A nanobody against a RelE/ParE family toxin from Elusimicrobiota

The target was a type II toxin-antitoxin system toxin of the RelE/ParE family, from an unclassified member of the Elusimicrobiota; the sequence used may be one domain of the protein. The site lay along its N-terminal strand and the neighboring helices. The binder was a 113-residue nanobody (VHH). All structures and changes in binding described here came from computer prediction, and none was measured experimentally.

Target sequence: MWAIEYVHEAVKQLKSLPASDRRKVITKLEKTAETENPTLFPHVNFLAGKLKGFYRLRVSNIRVIFQMEHGSRTITVFTVLHRKNAYRKK

Starting nanobody: QVQLVESGGGLVQPGRSLRLSCAASGYTFDFYGMAWYRQAPGKQRELVASISVDGSTTYADSVKGRFTISRDNGKNTVYLQMNSLKPEDTAVYYCNVKYTNYWGQGTQVTVSS

Computed backbone of the complex, before any changes:
């Protein structure tokens, strides 16, 4: 089981979502955290280029950008945005 | 910084009730599920009850039908209603933020004649 943390920007972005979308994202992250290897979880993709070392989880029209710290077994969420805005921020 | 403060523990007779509270601060309460654990002297900490962000709940078999977990997002508080208490329920009760290492200091519950 993996721990889940959110950076300050991700907190702001989650708060800006409708409550139903926010619950969907959080529930999907929890299921991802319960898997033995989150990189194999459905709709999780490794990112390249400027976002090398990050992963993306797709939740409906929402994209979640995160990193994994294997030593502490922690998922750190950096970005939560609707699809059309997902890549304008780091 | 995250703070979790349990209250409501005490000494009660078997068959009585207690309501535990855990007041949370320093993080976004609505983003996480919450859980109650207990630890009796000489035993390992065990899950008592949990409540997820979608409101779904789980209970240890030993407390099903007697204990109810609930939360109030407006007050950033999670509760454990403990009915029909037994001496076997004697323990320190801790609240925990699910999928984190954030724990309260605990509140003692003692069920004894």
């Amino acid at each position: 089981m993996w721990a889940i943390e959110y950076v300050h920007e991700a907190v702001k972005q989650l708060k800006s979502l409708p409550a139903s979308d926010r619950r969907k994202v959080i529930t999907k992250l929890e299921k991802t955290a319960e898997t033995e290897n989150p990189t194999l979880f459905p709709h999780v993709n490794f990112l390249a280029g400027k976002l090398k070392g990050f992963y993306r989880l797709r939740v409906s029209n929402i994209r979640v950008i995160f990193q994994m710290e294997h030593g502490s077994r922690t998922i750190t969420v950096f970005t939560v945005l609707h699809r059309k805005n997902a890549y304008r921020k780091k | 910084q995250v703070q979790l403060v349990e209250s409501g523990g005490g000494l009660v007779q078997p068959g009585r009730s207690l309501r535990l509270s855990c007041a949370a601060s320093g993080y976004t309460f609505d983003f996480y599920g919450m859980a109650w654990y207990r630890q009796a002297p000489g035993k390992q900490r065990e899950l008592v009850a949990s409540i997820s962000v979608d409101g779904s709940t789980t209970y240890a078999d030993s407390v099903k039908g007697r204990f109810t977990i609930s939360r109030d997002n407006g007050k950033n508080t999670v509760y454990l209603q403990m009915n029909s208490l037994k001496p076997e329920d004697t323990a320190v009760y801790y609240c925990n933020v699910k999928y984190t290492n954030y724990w309260g200091q605990g509140t003692q519950v003692t069920v004894s004649s």

Residues are numbered sequentially along each chain, without an antibody numbering scheme. Each variant was built on the baseline, meaning the best design up to that point, and compared with it.

The first variant was F31N/G33A/Y99H. In the nanobody's CDR1, Phe31 had rested against target Val11, Leu14, Lys15, Arg22 and Ile26, while Gly33 grazed target Glu30. In CDR3, Tyr99 had packed against target Met1, Ile4, Glu30 and Glu34, with a hydrogen bond to Glu34 and a backbone-to-backbone one to Ile4. The calculation strongly disfavored the combination. It gave no reliable pose, so new contacts could not be read. Putting smaller, polar side chains in place of both aromatic residues may have removed too much nonpolar packing, though no single mutation could be blamed.

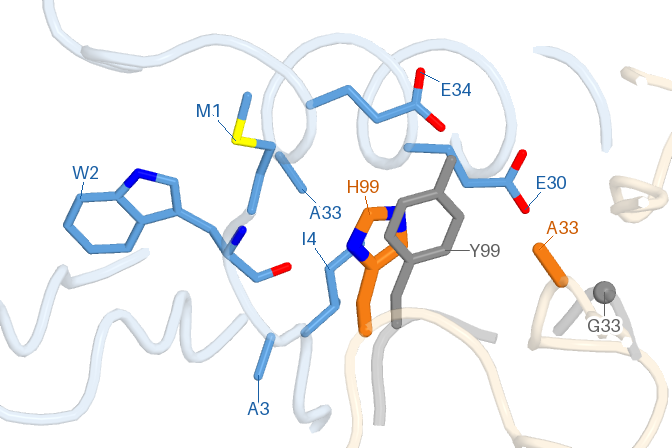
Y99H and G33A near target Ile4, Glu30 and Glu34, with old side chains in gray, new ones in orange and target residues in blue. These views use one predicted model apiece and draw its polar contacts as dashes; the text goes by what most predictions agree on, which may be fewer bonds.

Y99F removed only the hydroxyl of nanobody Tyr99, the group suited to hydrogen bonding with target Glu34. Predicted affinity increased, and the variant became the baseline. Phe99 kept the packing and the backbone bond to target Ile4, lost the bond to Glu34, and also reached target Ala33. The ring therefore seemed to matter more than the hydroxyl, perhaps because a polar bond at a protein surface often does little more than replace bonds to water.

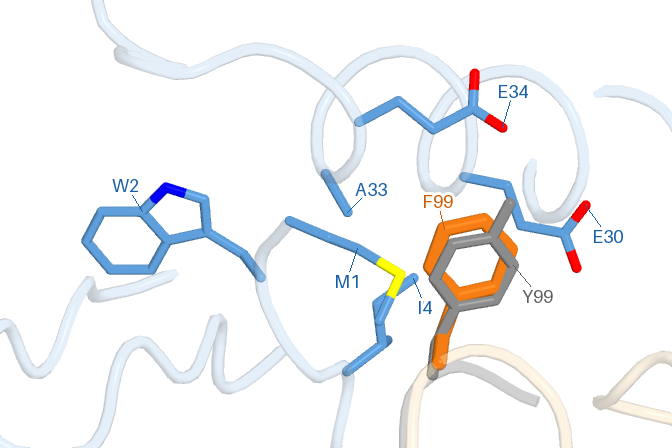
Y99F among target Met1, Ile4, Glu30, Ala33 and Glu34.

In CDR2, V53E placed an acid where nanobody Val53 had packed against target Ile26. This was predicted to weaken binding sharply. Glu53 still touched Ile26 and formed a hydrogen bond to target Thr27, and nanobody Asp54 came to rest on target Arg23. However, the new carboxylate lay close to target Glu30. Repulsion between the two, along with the loss of a compact nonpolar side chain, probably outweighed the added contacts.

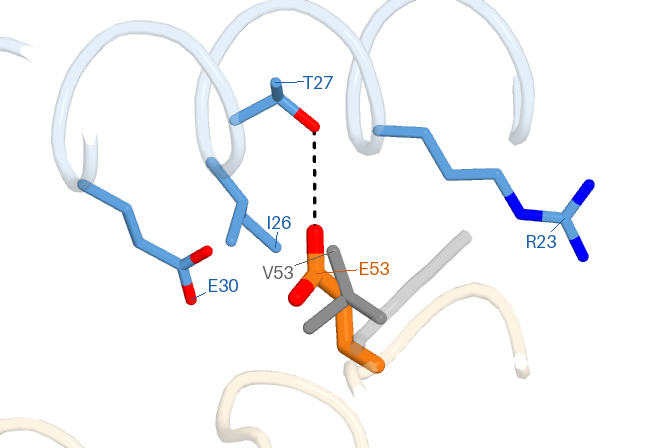
V53E beside target Arg23, Ile26, Thr27 and Glu30.

F31Q exchanged the ring of nanobody Phe31, which in this baseline touched target Tyr6, Val11, Leu14, Lys15, Arg22 and Ile26, for a flexible amide. Predicted affinity fell steeply, and the nanobody could not be placed with confidence. This patch of the target consisted largely of hydrophobic side chains and the aliphatic stems of lysine and arginine, a surface that a polar glutamine would be expected to cover poorly.

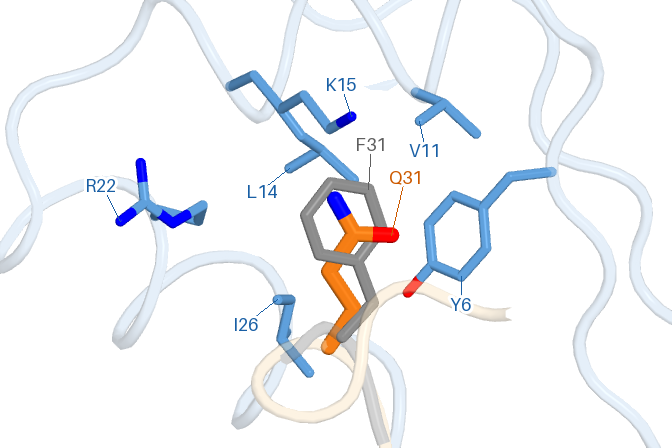
F31Q with target Tyr6, Val11, Leu14, Lys15, Arg22 and Ile26.

F31W/G33K/F99L enlarged the nanobody ring on the target's Val11/Leu14/Ile26 patch, added a lysine where Gly33 had skimmed target Glu30, and replaced the ring that lay against target Met1, Ile4 and Ala33. The variant was heavily disfavored by the calculation and yielded no dependable pose. Any attraction between the lysine and Glu30 was apparently not enough. Crowding in CDR1 and poorer packing in CDR3 were both possible causes, and they could not be separated.

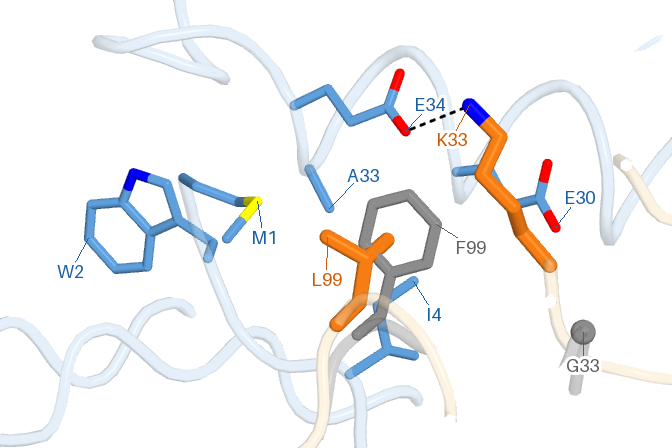
F99L and G33K near target Met1, Ile4, Glu30 and Glu34.

N101H changed a nanobody CDR3 asparagine that had made no consistent contact with the target. The mutation was predicted to strengthen binding and was carried forward, giving a baseline of Y99F/N101H. His101 only brushed target Ala3 and Ser72. Such light contacts did not really explain the gain, although the larger side chain may have filled some space at the edge of the interface.

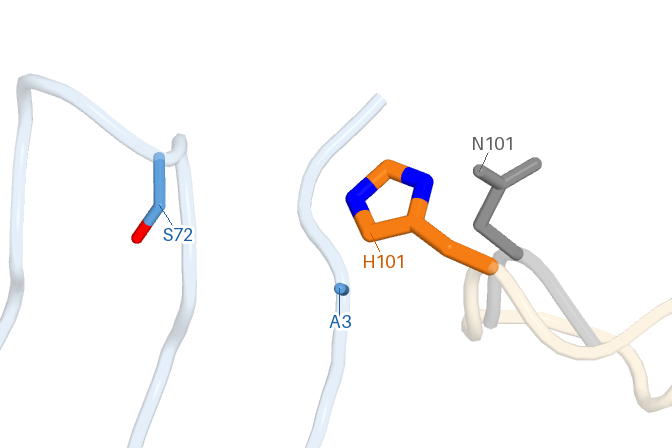
N101H next to target Ala3 and Ser72.

F31L put an aliphatic side chain in place of the nanobody ring that covered target Tyr6, Val11, Leu14, Lys15, Arg22 and Ile26. Predicted affinity was essentially unchanged, and the baseline kept Phe31. Leu31 held all of these contacts except Lys15, and nanobody Thr28 now packed against target Val11. Set beside the glutamine result, this suggested that the position needed hydrophobic bulk but not necessarily an aromatic ring.

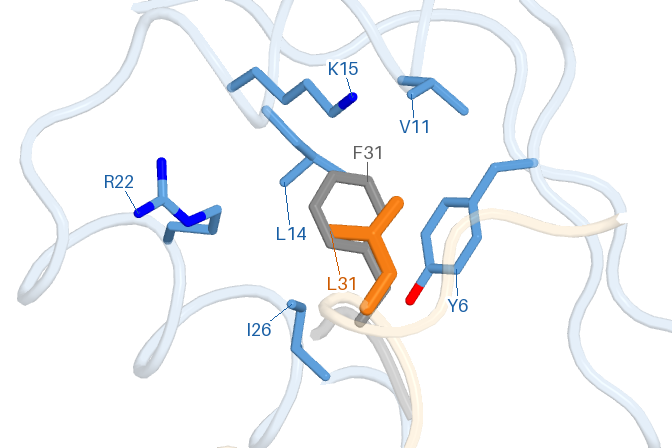
F31L with target Tyr6, Val11, Leu14, Arg22 and Ile26.

F31E/V53K/F99I introduced charges at nanobody positions 31 and 53, both of which had packed against target Ile26. It also put a beta-branched side chain where Phe99 had stretched between target Met1 and Glu34. A large loss of binding was predicted, and no trustworthy pose emerged. Although basic and acidic target residues lay nearby, the new charges probably made poor substitutes for nonpolar packing. The share due to each mutation remained unknown.

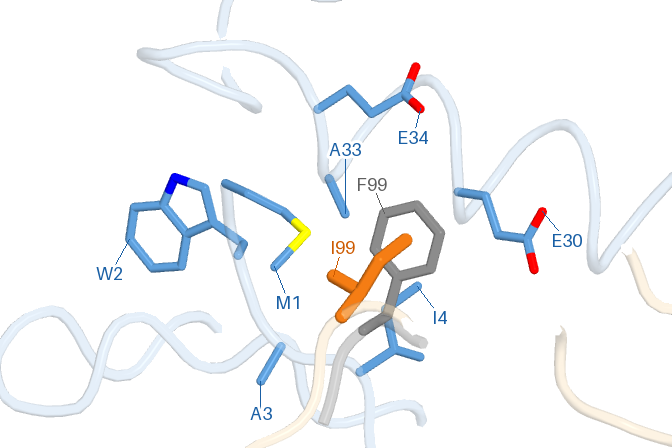
F99I near target Met1, Ile4, Glu30 and Glu34, with the variant superimposed on the baseline's pose.

F31L/G33S/S52W spanned CDR1 and CDR2 of the nanobody. Phe31 had covered the target patch around Val11 and Leu14, Gly33 had just reached target Glu30, and Ser52 had made no lasting contact. The calculation favored this variant, and all three mutations joined Y99F/N101H in the baseline. Ser33 formed a hydrogen bond to Glu30, Trp52 lightly touched target Glu30 and Glu34, and Leu31 packed against target Val11, Leu14, Arg22 and Ile26. Since F31L alone had been neutral, the gain probably involved Ser33, Trp52 or both. A small hydroxyl is a natural partner for a nearby carboxylate, but neither mutation was tested alone.

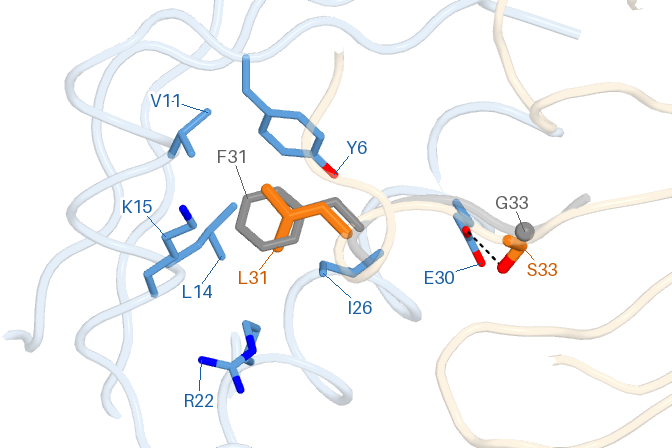
F31L and G33S with target Val11, Leu14, Arg22, Ile26 and Glu30.

In T28S/S33D/H101R, the nanobody residues replaced were Thr28, which had grazed target Val11 and Lys15, Ser33, which had bonded to target Glu30, and His101, which had brushed target Ala3. Predicted affinity dropped sharply, and the binding pose was left uncertain. Asp33 was a plausible cause, since it would set one carboxylate against another where a hydrogen bond had been. The long, charged Arg101 could also have contributed.

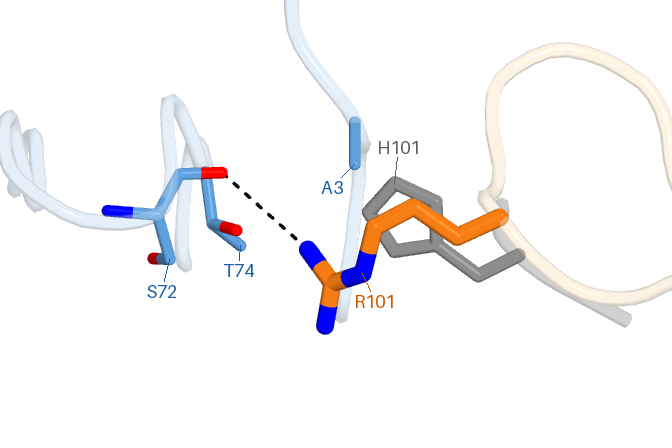
H101R near target Ala3, Ser72 and Thr74.

V53P substituted proline for the nanobody valine resting on target Ile26. The calculation came out strongly against it. Pro53 made only glancing contact with Ile26, although nanobody Trp52 gained a hydrogen bond to target Glu30. Proline is similar to valine in size, but its ring folds back onto the backbone and restricts it, which may have cost CDR2 its fit against the helix.

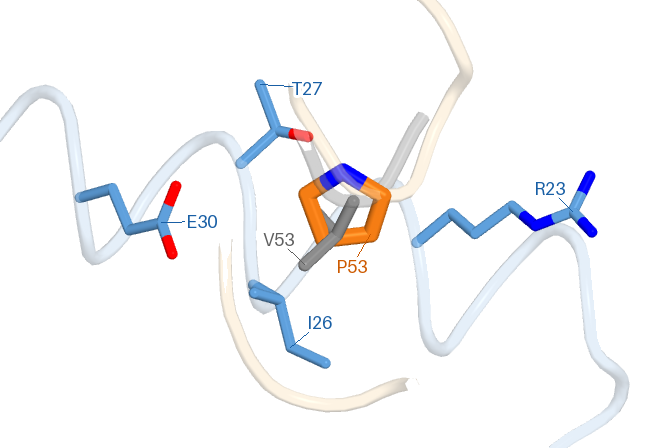
V53P beside target Arg23, Ile26, Thr27 and Glu30.

V53L lengthened the same nanobody side chain by a carbon, again at the contact with target Ile26. Binding was predicted to be much weaker. Leu53 still packed against Ile26, so the contacts offered no clear explanation. Together with the glutamate and proline results, this suggested that the position depended on valine's short, beta-branched shape as well as on hydrophobicity.

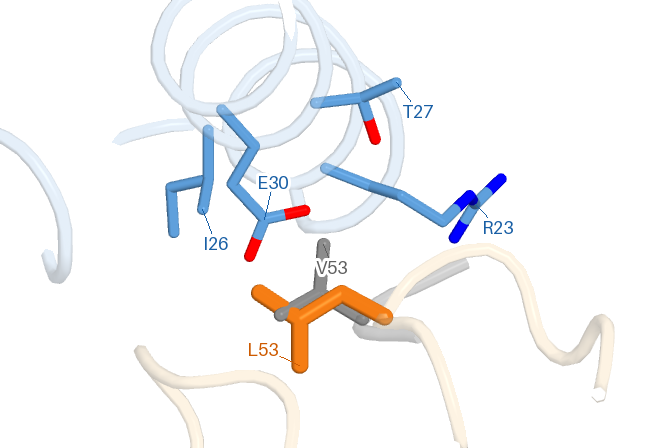
V53L beside target Arg23, Ile26, Thr27 and Glu30.

F99V shortened the nanobody side chain that had packed against target Met1, Ile4, Glu30, Ala33 and Glu34. Predicted affinity decreased greatly. Val99 retained the backbone bond to Ile4 and packing against Ile4, Glu30 and Ala33, but it no longer reached Met1 or Glu34. Elsewhere in the nanobody, Ser33 gained a backbone hydrogen bond to Glu30 and His101 settled against target Ala3. These evidently did not compensate, and the reach of the ring was probably what was missing.

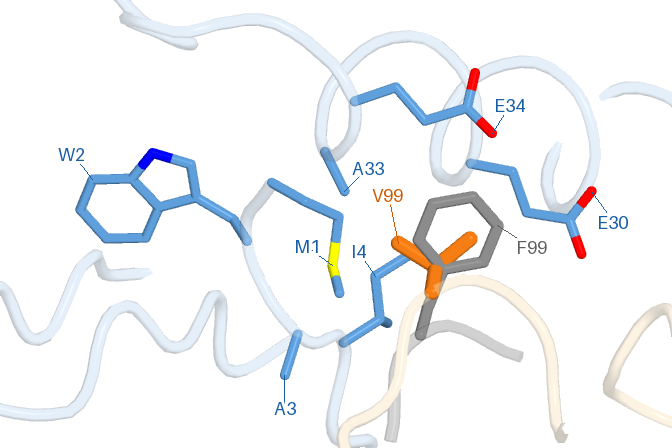
F99V among target Met1, Ile4, Glu30, Ala33 and Glu34.

F99Y returned the original hydroxyl to the nanobody ring lying between target Met1 and Glu34. The calculation showed no clear preference, so Phe99 stayed. Tyr99 made the same packing contacts, including target Ala33, kept the backbone bond to target Ile4 and regained the hydrogen bond to Glu34. That bond again brought no evident benefit. The earlier advantage of phenylalanine thus seemed to depend on the surrounding sequence, and here either ring served.

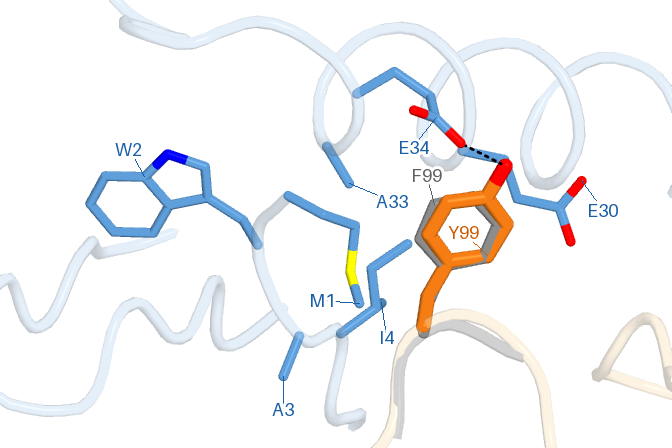
F99Y among target Met1, Ile4, Glu30, Ala33 and Glu34.

T28S, made alone, removed a methyl group from the nanobody threonine that skimmed target Val11 and Lys15. Predicted binding stayed about the same, and the mutation was not kept. Ser28 made the same faint contacts, as might be expected at the rim of an interface. This made S33D, H101R or the pair the likelier source of the predicted loss with T28S/S33D/H101R.

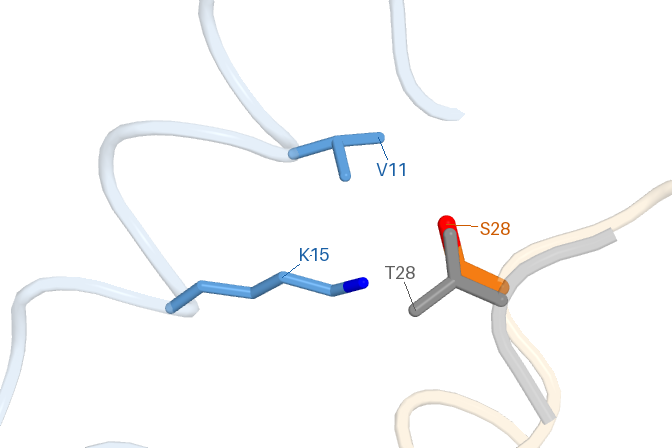
T28S next to target Val11 and Lys15.

W52F/V53A/F99L made three nanobody side chains smaller. Trp52 had lightly touched target Glu30 and Glu34, Val53 had rested on target Ile26, and Phe99 had covered the surface from target Met1 to Glu34. The combination was predicted to weaken binding severely. Phe52 grazed only Glu30, while Ala53 still met Ile26. Leu99 kept the backbone bond to target Ile4 and packed against Ile4, Glu30 and Glu34, but lost Met1 and Ala33. Thinner packing was the likely cause, though it could not be assigned to one position.

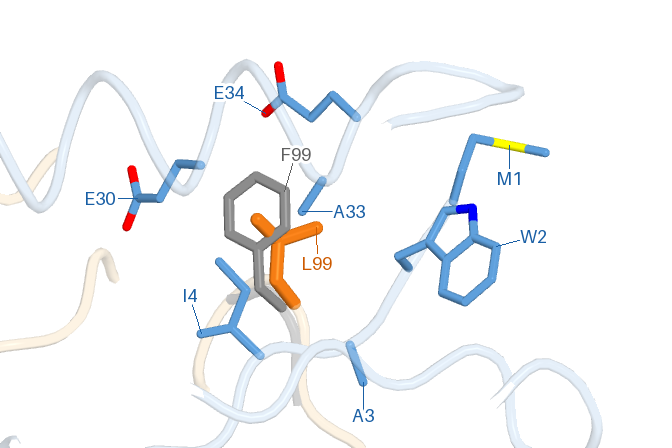
F99L among target Met1, Ile4, Glu30, Ala33 and Glu34.

The best design overall carried F31L/G33S/S52W/Y99F/N101H. The calculation favored it by a wide margin over the starting nanobody and modelled its interface with confidence.

Final nanobody: QVQLVESGGGLVQPGRSLRLSCAASGYTFDLYSMAWYRQAPGKQRELVASIWVDGSTTYADSVKGRFTISRDNGKNTVYLQMNSLKPEDTAVYYCNVKFTHYWGQGTQVTVSS

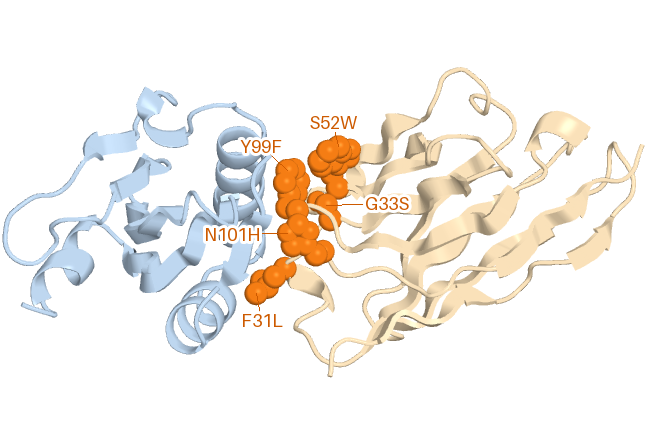
The whole final complex, with the target in pale blue, the nanobody in pale orange and side chains that differ from the start as orange spheres.

The predictions favored an interface carried mainly by nanobody positions 31, 53 and 99. Position 31 needed a hydrophobic side chain, leucine or phenylalanine, over target Val11, Leu14, Arg22 and Ile26. At position 53, valine against target Ile26 was preferred to every replacement tried. Position 99 did best with phenylalanine or tyrosine, reaching from target Met1 to Glu34 while its backbone bonded to Ile4. Around these, the favored design had Ser33 bonded to target Glu30, together with Trp52, and His101 at the edge near target Ala3. Nanobody Tyr32 packed against target Tyr6 but was never varied, and position 28 accepted threonine or serine. The calculations argued against polar or charged side chains at position 31, acids near target Glu30, reshaping Val53 even conservatively, and giving up the six-membered ring at position 99.